# Binding an Arginine-Rich Site on a YgjP-like Protein

The site considered here, on a YgjP-like metallopeptidase domain-containing protein from Guyparkeria, poses a mixed chemical problem. Strand edges offer backbone hydrogen bonds, aromatic and aliphatic side chains offer surface to bury, and numerous arginines carry charges that are costly to remove from water. A binder, here a 66-residue miniprotein, has to accommodate all three. All structures and binding effects described below are computed predictions, not laboratory measurements.

Target sequence: MKRLLPNRSAKTLVSHLDHPLGEIRVQRKAIRHLYLRLDPGDGALRVNAPRRTSDRAIRAFVTARADWIDRQRHRLAQRPPMVTGDRLPDQLHLLGEAHALIHEATDGTRGGTVTRGDGTIRIRCAYTDKARDLLRRDCRRRLQTLLDTRVPQWADHMGLPRPETRIRRMRSRWGTCNIGACRIWLNLELVRMPVGAIDLVIVHELAHLIERGHNRRFYAVMDRAYPDWRHWEASLSEYGIIGL

Starting binder: MKLELEDVSSLEELEKYFEKNGIESNKTDKGDNTYEYMLFDKKTEEEFARIFTFELDGKLILVVIP

The predicted pose of the binder on its target:
């Protein structure tokens, strides 16, 4: 017997593969499944693979999903950066109406106020990151008040059970539906839109309780429930998610 | 929020990982044994990632979109 080597290697084996979608950085590890991620900065392909996975198998997986991967990279590249630091945008729409956004720094300790008047949102508090939190809470409260009335009204109108409703900050969607849980999820940033466009998103997510896909039956549900919905679709196209 | 999914080998284990780590998720059936999970940090209520799950030859494959 020559010598016993440790048969455990903690080291990750790194290699790079050429592909039409770009270079794939591969880390081979003691894992049981393939794990692909997009780099958040540049969308570069990162693969973690079992040690026995061939280069051909990795290329084949990426090739089989190339169009889908390219679409995800495009969406990631168009996503607004997370707004952090000591600055707010100069303007915010609320319910379709433009408002000047003003942080009035105070030398007070805690708390703060958000007031609205004369086309202006005034946030009075000590620091910008606190101002952003106050703005988000005010926006959430305004949206929640609308949804508390409008979601059950739309559900009743459509002959549907009233869903659980959750407000979340979403990065690429205005809403989503969990059919099995009878729950809809609505983007906080809907508070920026005219009420008719907020209604469009509500009706759209409720319609998924009837029809999962975006097929002829789904659009028939939309047409019946909210005949003017296509008018408001243009409003959705004009509002991008800004990372409020 | 950081995802450490190297020991996850099933959808059940993935969902338990979310629950254990303060991650709220919305699961969508995409057809063909493919699922999309939209992931939210429970404290901030902010989406931080999406995970797509695929099955190939009986094995789970995870694709993470940050």
């Amino acid at each position: 017997m020559k010598r016993l080597l440790p048969n455990r290697s903690a080291k990750t084996l790194v290699s790079h593969l050429d592909h039409p979608l770009g270079e794939i950085r591969v880390q081979r590890k003691a894992i049981r499944h393939l794990y692909l991620r997009l780099d958040p900065g540049d969308g570069a392909l990162r693969v973690n693979a079992p040690r026995r996975t061939s280069d051909r198998a990795i290329r084949a997986f990426v090739t089989a999903r190339a169009d889908w991967i390219d679409r995800q990279r495009h969406r990631l590249a168009q996503r607004p950066p997370m707004v952090t630091g000591d600055r707010l945008p100069d303007q915010l729409h609320l319910l379709g109406e433009a408002h000047a956004l003003i942080h009035e720094a105070t030398d007070g300790t805690r708390g703060g106020t958000v007031t609205r008047g004369d086309g202006t949102i005034r946030i009075r508090c000590a620091y910008t990151d606190k101002a952003r939190d106050l703005l988000r809470r005010d926006c959430r409260r305004r949206l929640q008040t609308l949804l508390d009335t409008r979601v059950p009204q739309w559900a009743d109108h459509m002959g549907l059970p009233r869903p659980e409703t959750r407000i979340r900050r979403m990065r690429s969607r205005w809403g989503t539906c969990n059919i099995g849980a009878c729950r809809i999820w609505l983007n906080l940033e809907l508070v920026r839109m005219p009420v008719g466009a907020i209604d469009l998103v509500i009706v759209h997510e409720l319609a998924h309780l009837i029809e999962r896909g975006h097929n002829r039956r789904f659009y028939a549900v939309m047409d019946r429930a909210y005949p003017d919905w296509r008018h408001w679709e243009a409003s959705l196209s004009e509002y991008g998610i800004i990372g409020l | 929020m950081k995802l450490e999914l190297e020991d996850v080998s099933s959808l059940e284990e993935l969902e338990k990982y979310f629950e254990k780590n303060g991650i709220e998720s919305n699961k969508t059936d995409k057809g063909d044994n493919t699922y999309e999970y939209m992931l939210f940090d429970k404290k901030t209520e902010e989406e931080f990632a999406r995970i797509f799950t695929f099955e190939l030859d009986g094995k789970l494959i995870l694709v993470v979109i940050p």

Each candidate is made from, and compared with, the reference: the best design so far, initially the starting binder.

## 1. Glu24Ile + Glu45Val

Binder Glu24, in a loop, forms salt bridges with target Arg166 and Arg168, while Glu45, on the binder's third strand, pairs with target Arg140 and Arg168. With both replaced, the candidate ranks far lower. Ile24 rests against target Trp185 and Val45 keeps the backbone bond to target Arg169, but the salt bridges disappear. Their loss probably explains the decline, although the two changes cannot be separated.

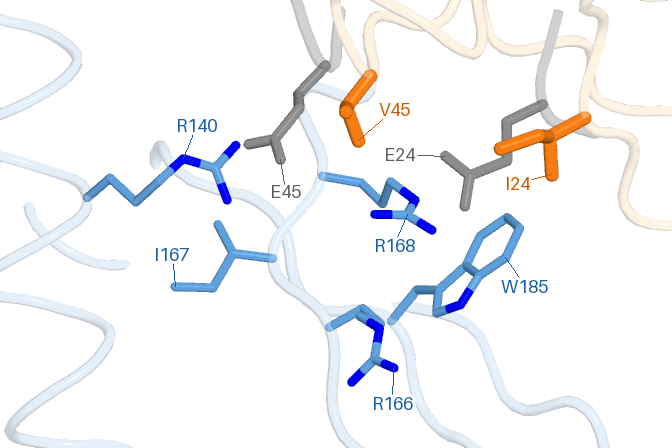
Glu24Ile + Glu45Val with target Arg140, Arg166, Arg168 and Trp185; old side chains are gray, new ones orange and target residues blue. Here and below, any dashes link polar atoms that lie close in one sampled model; the text follows the consensus of the predictions, so the two can differ.

## 2. Leu3Met + Glu45Arg

Binder loop residue Leu3 has no lasting target partner, whereas Glu45 bridges target Arg140 and Arg168. This candidate is a poorer predicted binder. Met3 only grazes target Tyr35, and Arg45 lies against both arginines, so repulsion in place of attraction is the likely cause.

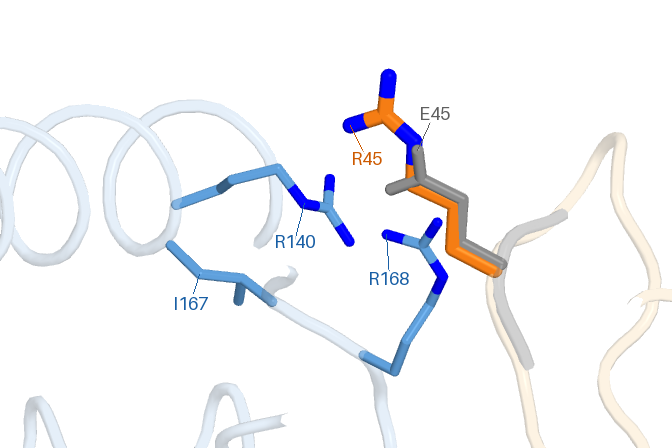
Glu45Arg beside target Arg140, Ile167 and Arg168.

## 3. Phe40Glu + Val63Trp

Phe40, on the binder's second strand, contacts target Arg168, Met170 and Trp185; Val63, on its fourth, meets target Leu36, Phe61 and Trp68. The candidate ranks far lower. It cannot be placed reliably on the target, so no contacts explain the result. Charge in a nonpolar patch and crowding by tryptophan are both possible causes.

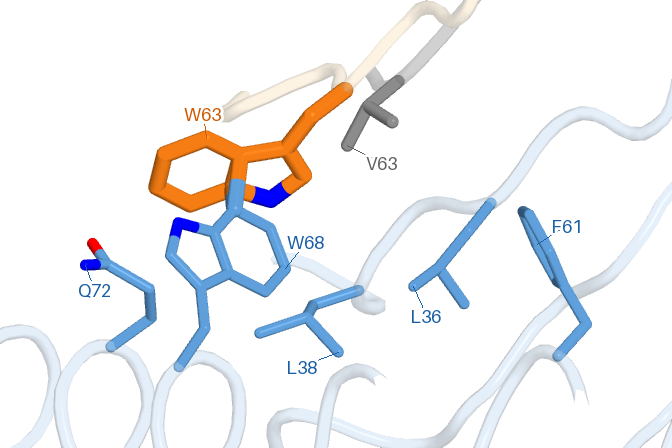
Val63Trp among target Leu36, Leu38, Phe61, Trp68 and Gln72.

## 4. Ser25Arg + Leu62Trp

Ser25, on the binder's first strand, brushes target Trp185. Fourth-strand Leu62 lies against target His33 and Tyr35, its backbone paired with target Leu34 and Leu36. The candidate ranks higher and becomes the reference, carrying both changes forward.

Arg25 remains marginal, but the binder settles differently: Trp62 lies against target Arg37 and pairs with target Leu36 and Leu38, two residues further along. Binder Asp7 also takes over from Glu6 in the salt bridge to target Lys29. An indole ring suits arginine's flat, charged group and may favor this register, though neither change is tested alone.

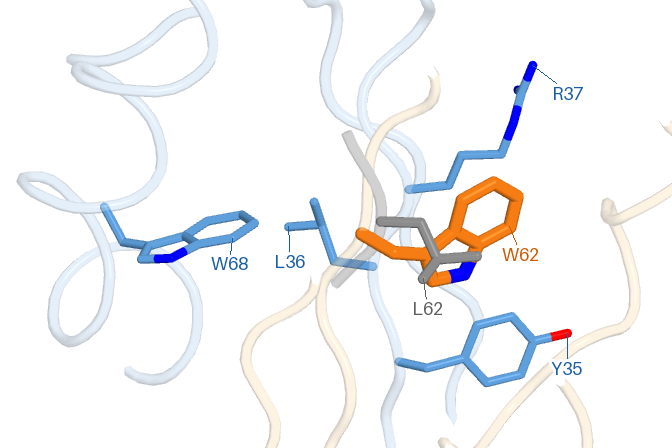
Leu62Trp near target Tyr35, Leu36, Arg37 and Trp68, with the old binder superimposed on the new pose.

## 5. Lys59His + Ile61Ser

On the binder's fourth strand, Lys59 now touches target Leu34 and Phe61, while Ile61 meets target Leu36, Phe61, Arg65 and Trp68. Changing both gives a better predicted binder, which becomes the reference. His59 contacts target His33 and Phe61 and hydrogen-bonds to the backbone of target Leu34. Ser61 stays against target Leu36 and Trp68 and bonds to target Arg65. Together, the added hydrogen bonds plausibly outweigh the lost nonpolar bulk.

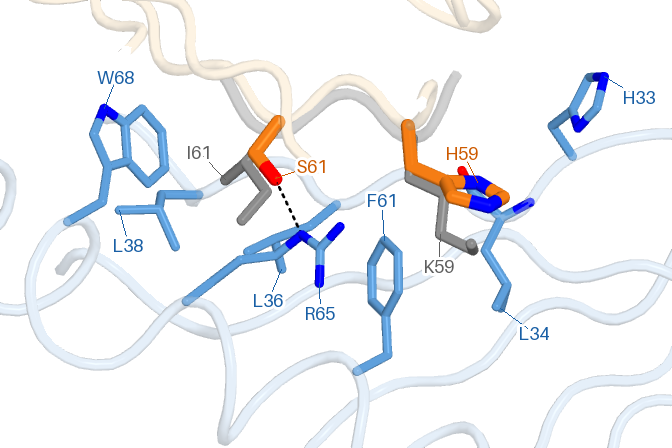
Lys59His + Ile61Ser with target His33, Leu34, Leu36, Phe61, Arg65 and Trp68.

## 6. Glu24Ile + Phe48Tyr

Binder Glu24 pairs with target Arg166 and Arg168 and hydrogen-bonds to target Trp185; third-strand Phe48 bonds through its backbone to target Arg171. The result ranks lower. Tyr48 preserves that backbone bond, whereas Ile24 has no persistent partner, which points to the missing carboxylate as the likelier cost.

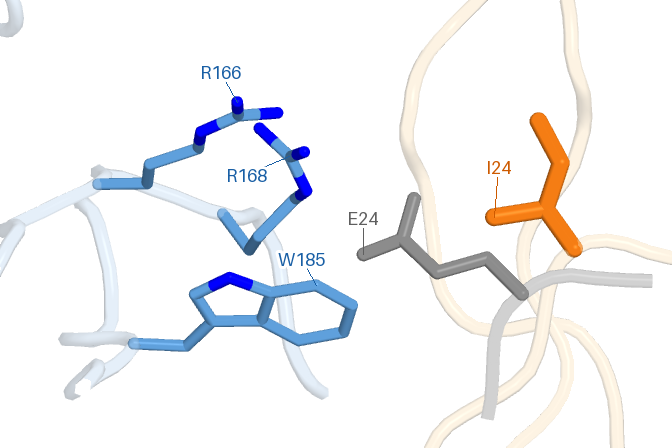
Glu24Ile near target Arg166, Arg168 and Trp185.

## 7. Glu46Trp + Glu47Asp

On the binder's third strand, Glu46 forms salt bridges with target Arg136 and Arg169, and Glu47 bonds to the backbones of target Arg169 and Arg171. The candidate is a far poorer predicted binder. Trp46 spreads across target Met82, Arg169, Met170, Arg171 and Gly243, while Asp47 gains a salt bridge to target Arg168 but releases Arg171. The broader contact apparently cannot replace the original polar interactions.

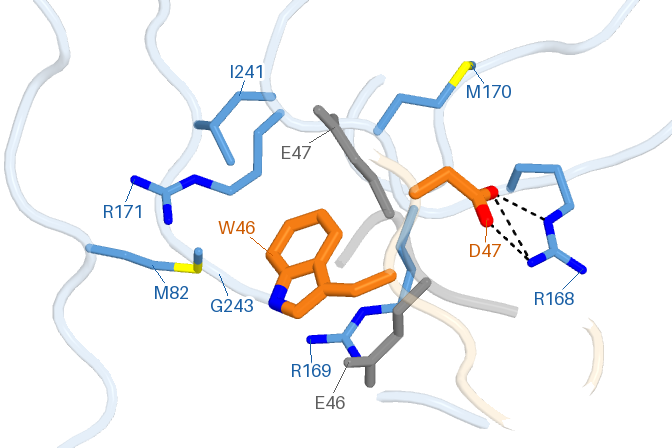
Glu46Trp + Glu47Asp with target Met82, Arg168, Arg169, Met170, Arg171 and Gly243.

## 8. Asp7Glu + Phe40Leu

Binder loop residue Asp7 pairs with target Lys29 and hydrogen-bonds to target Tyr35; Phe40 covers target Arg168, Met170 and Trp185. This combination ranks far lower. Glu7 retains the salt bridge without the hydrogen bond, and Leu40 no longer reaches target Met170. Either loss may contribute, even though each change preserves the residue's chemical class.

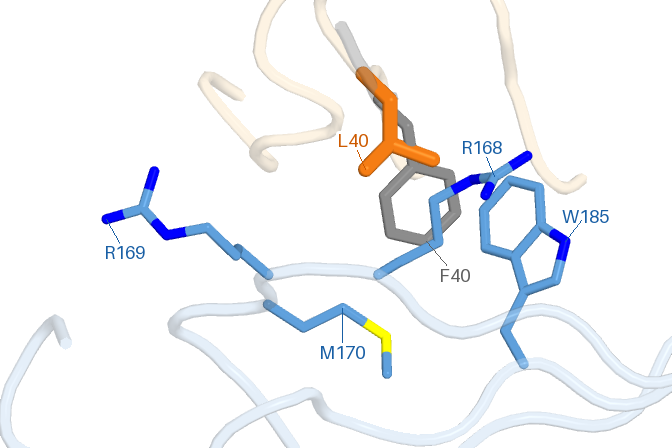
Phe40Leu beside target Arg168, Met170 and Trp185.

## 9. Glu45His + Trp62Thr

Binder Glu45 engages target Arg140 and Arg168, and Trp62 rests on target Arg37. Replacing them yields a far poorer predicted binder. Backbone pairing survives at both positions, but His45 forms no salt bridge, and Thr62 leaves target Arg37 to hydrogen-bond with target Tyr35. Binder Asp7 also loses its polar contacts, so the penalty may have several sources.

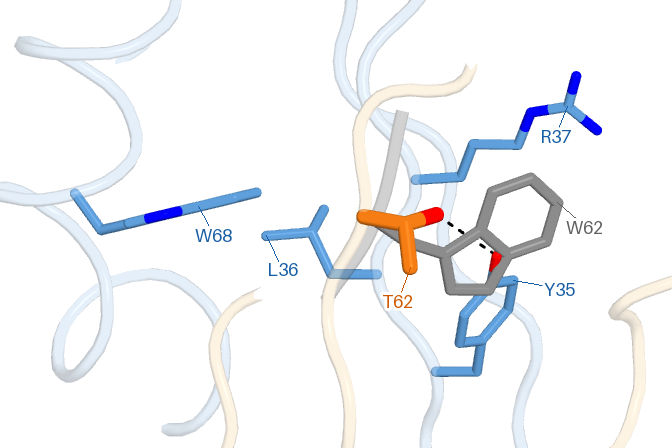
Trp62Thr near target Tyr35, Leu36, Arg37 and Trp68.

## 10. Glu45Leu + Trp62Phe

The same binder positions, facing target Arg140 and Arg168 in one case and Arg37 in the other, now receive nonpolar residues. The candidate ranks lower than the reference. Phe62 keeps the contacts of tryptophan, while Leu45 touches both of its arginines without balancing their charge. The missing salt bridges, including those of binder Asp7 to target Lys29 and binder Glu46 to target Arg136, are a plausible cause.

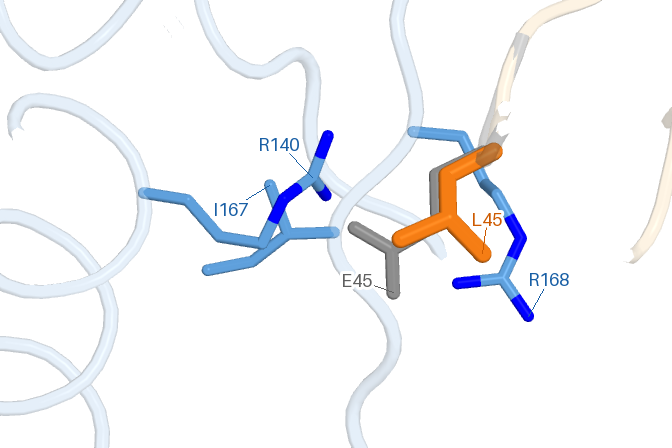
Glu45Leu with target Arg140, Ile167 and Arg168.

## 11. Glu4Asp + Arg50Gln

Binder loop residue Glu4 makes no sustained contact with the target. Third-strand Arg50 hydrogen-bonds to target Ser172 but sits near the positive charge of target Arg173. The candidate ranks about level, and the reference is retained. Asp4 stays unengaged, and Gln50 only skims those two residues. Relief of repulsion may offset the lost hydrogen bond.

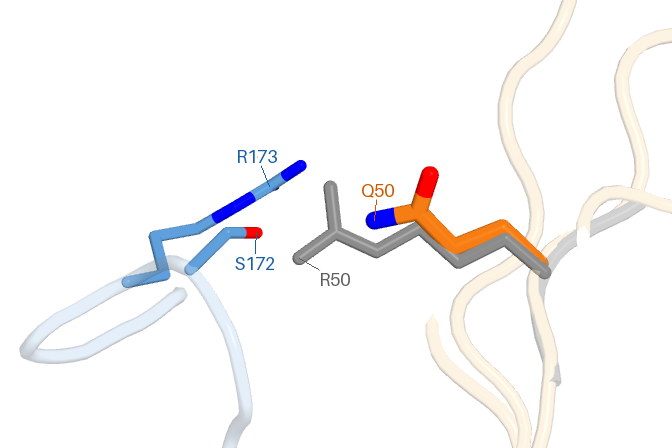
Arg50Gln beside target Ser172 and Arg173.

## 12. Phe40Tyr + Arg50Pro

Binder Phe40 sits against target Arg168, Met170 and Trp185, and Arg50 bonds to target Ser172. With these changes the design ranks far lower. The binder repositions, Tyr40 loses target Met170, and Pro50 is disengaged. Proline lacks a backbone amide hydrogen and could disturb the third strand, although the added tyrosine hydroxyl may also fit poorly.

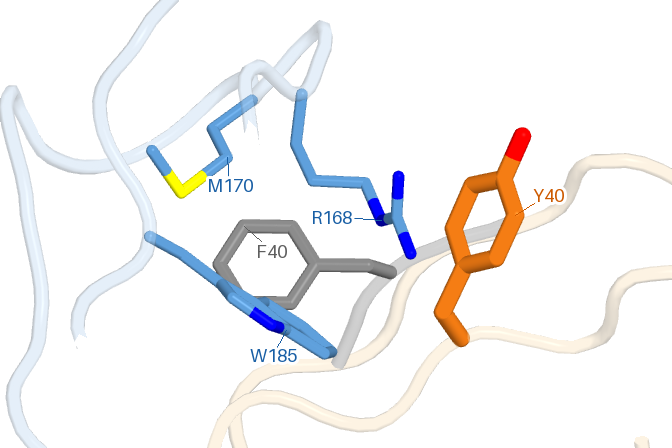
Phe40Tyr with target Arg168, Met170 and Trp185.

## 13. Thr34Phe + Glu36Tyr

On the binder's second strand, Thr34 touches target Trp68 and Glu36 forms a salt bridge with target Arg173. The aromatic pair makes a far poorer predicted binder. Phe34 adds contact with target Arg71, and Tyr36 lies against target Arg173 with no charge to offer. The lost salt bridge is a likely cost, but an effect of bulk at binder position 34 cannot be excluded.

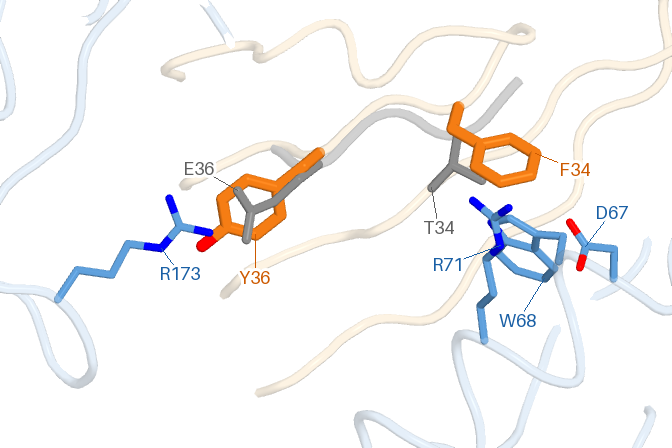
Thr34Phe + Glu36Tyr near target Asp67, Trp68, Arg71 and Arg173.

## 14. Val8Leu + Phe40Val

Binder loop residue Val8 makes glancing contact with target Tyr35, while Phe40 spans target Arg168, Met170 and Trp185. The candidate ranks lower. Leu8 is as peripheral as valine was, and Val40 misses target Met170. Leucine and tyrosine lose the same contact, suggesting that this patch suits the particular shape of phenylalanine.

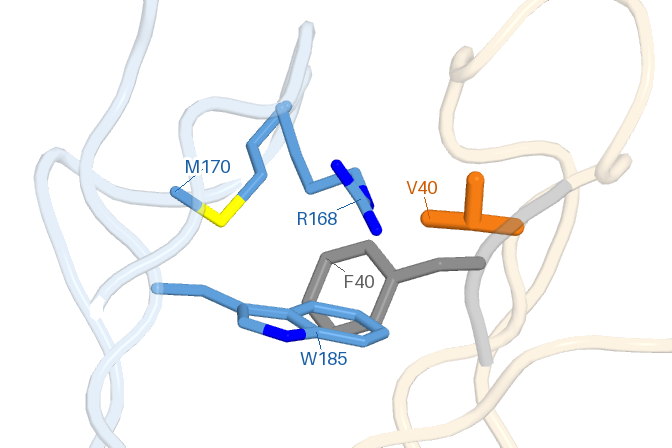
Phe40Val beside target Arg168, Met170 and Trp185.

## 15. Glu45Lys + Thr53Lys

Both changes fall on the binder's third strand, where Glu45 pairs with target Arg140 and Arg168 and Thr53 just reaches target Trp68. A far poorer predicted binder results. Lys53 remains at the margin, while Lys45 puts positive charge near target Arg140. Charge reversal probably contributes, though the contacts do not explain why the decline exceeds that of the Arg45 candidate.

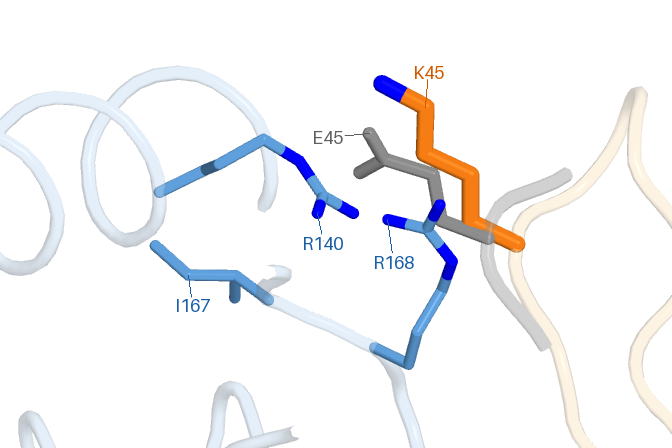
Glu45Lys near target Arg140, Ile167 and Arg168.

## 16. Phe40Asn + Glu45Gln

Neutral amides replace binder Phe40, which covers target Arg168, Met170 and Trp185, and binder Glu45, which bridges target Arg140 and Arg168. The candidate ranks lower. Asn40 retains only target Trp185, and Gln45 hydrogen-bonds to target Arg140 without forming salt bridges. Reduced nonpolar contact and lost charge may both contribute.

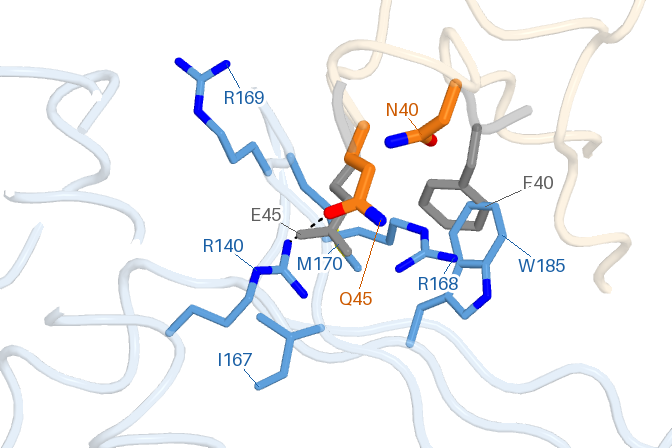
Phe40Asn + Glu45Gln with target Arg140, Arg168, Arg169, Met170 and Trp185.

## What the predictions favor

Candidate 5 is the best design overall. It carries Ser25Arg + Lys59His + Ile61Ser + Leu62Trp, ranks far higher than the starting binder, and has a confidently modelled interface.

Final binder: MKLELEDVSSLEELEKYFEKNGIERNKTDKGDNTYEYMLFDKKTEEEFARIFTFELDGHLSWVVIP

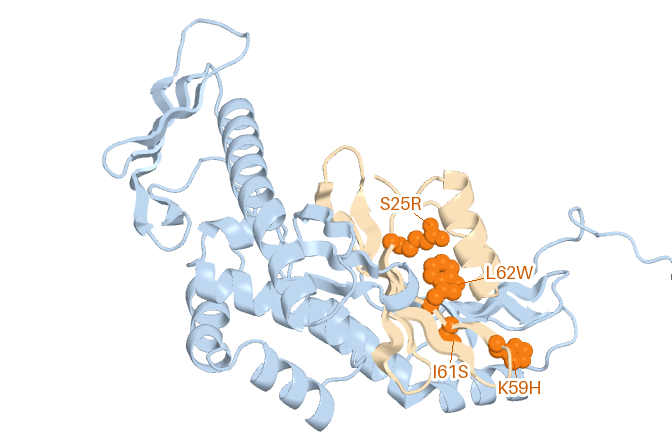
The final complex, with the target pale blue, the binder pale orange and side chains that differ from the start as orange spheres.

The predictions favor a binder that pairs its backbone with two target strands, at Arg169 and at Leu36 and Leu38. Around the first, they favor carboxylates: binder Glu24, Glu36, Glu45 and Glu46 all meet target arginines, and every candidate replacing one ranks lower, though always alongside another change. Among these charges, binder Phe40 appears best suited to target Met170 and Trp185.

Along the second strand, the favored combination has an aromatic residue at binder position 62 against target Arg37, with hydrogen-bonding histidine and serine at binder positions 59 and 61. Binder positions 4 and 50 tolerate aspartate and glutamine together. The predictions argue against neutral or positive replacements for the interface glutamates and against smaller or more polar residues at binder position 40. Proline at binder position 50 and tryptophan at 63 are also suspect, although each appears only with a change to Phe40.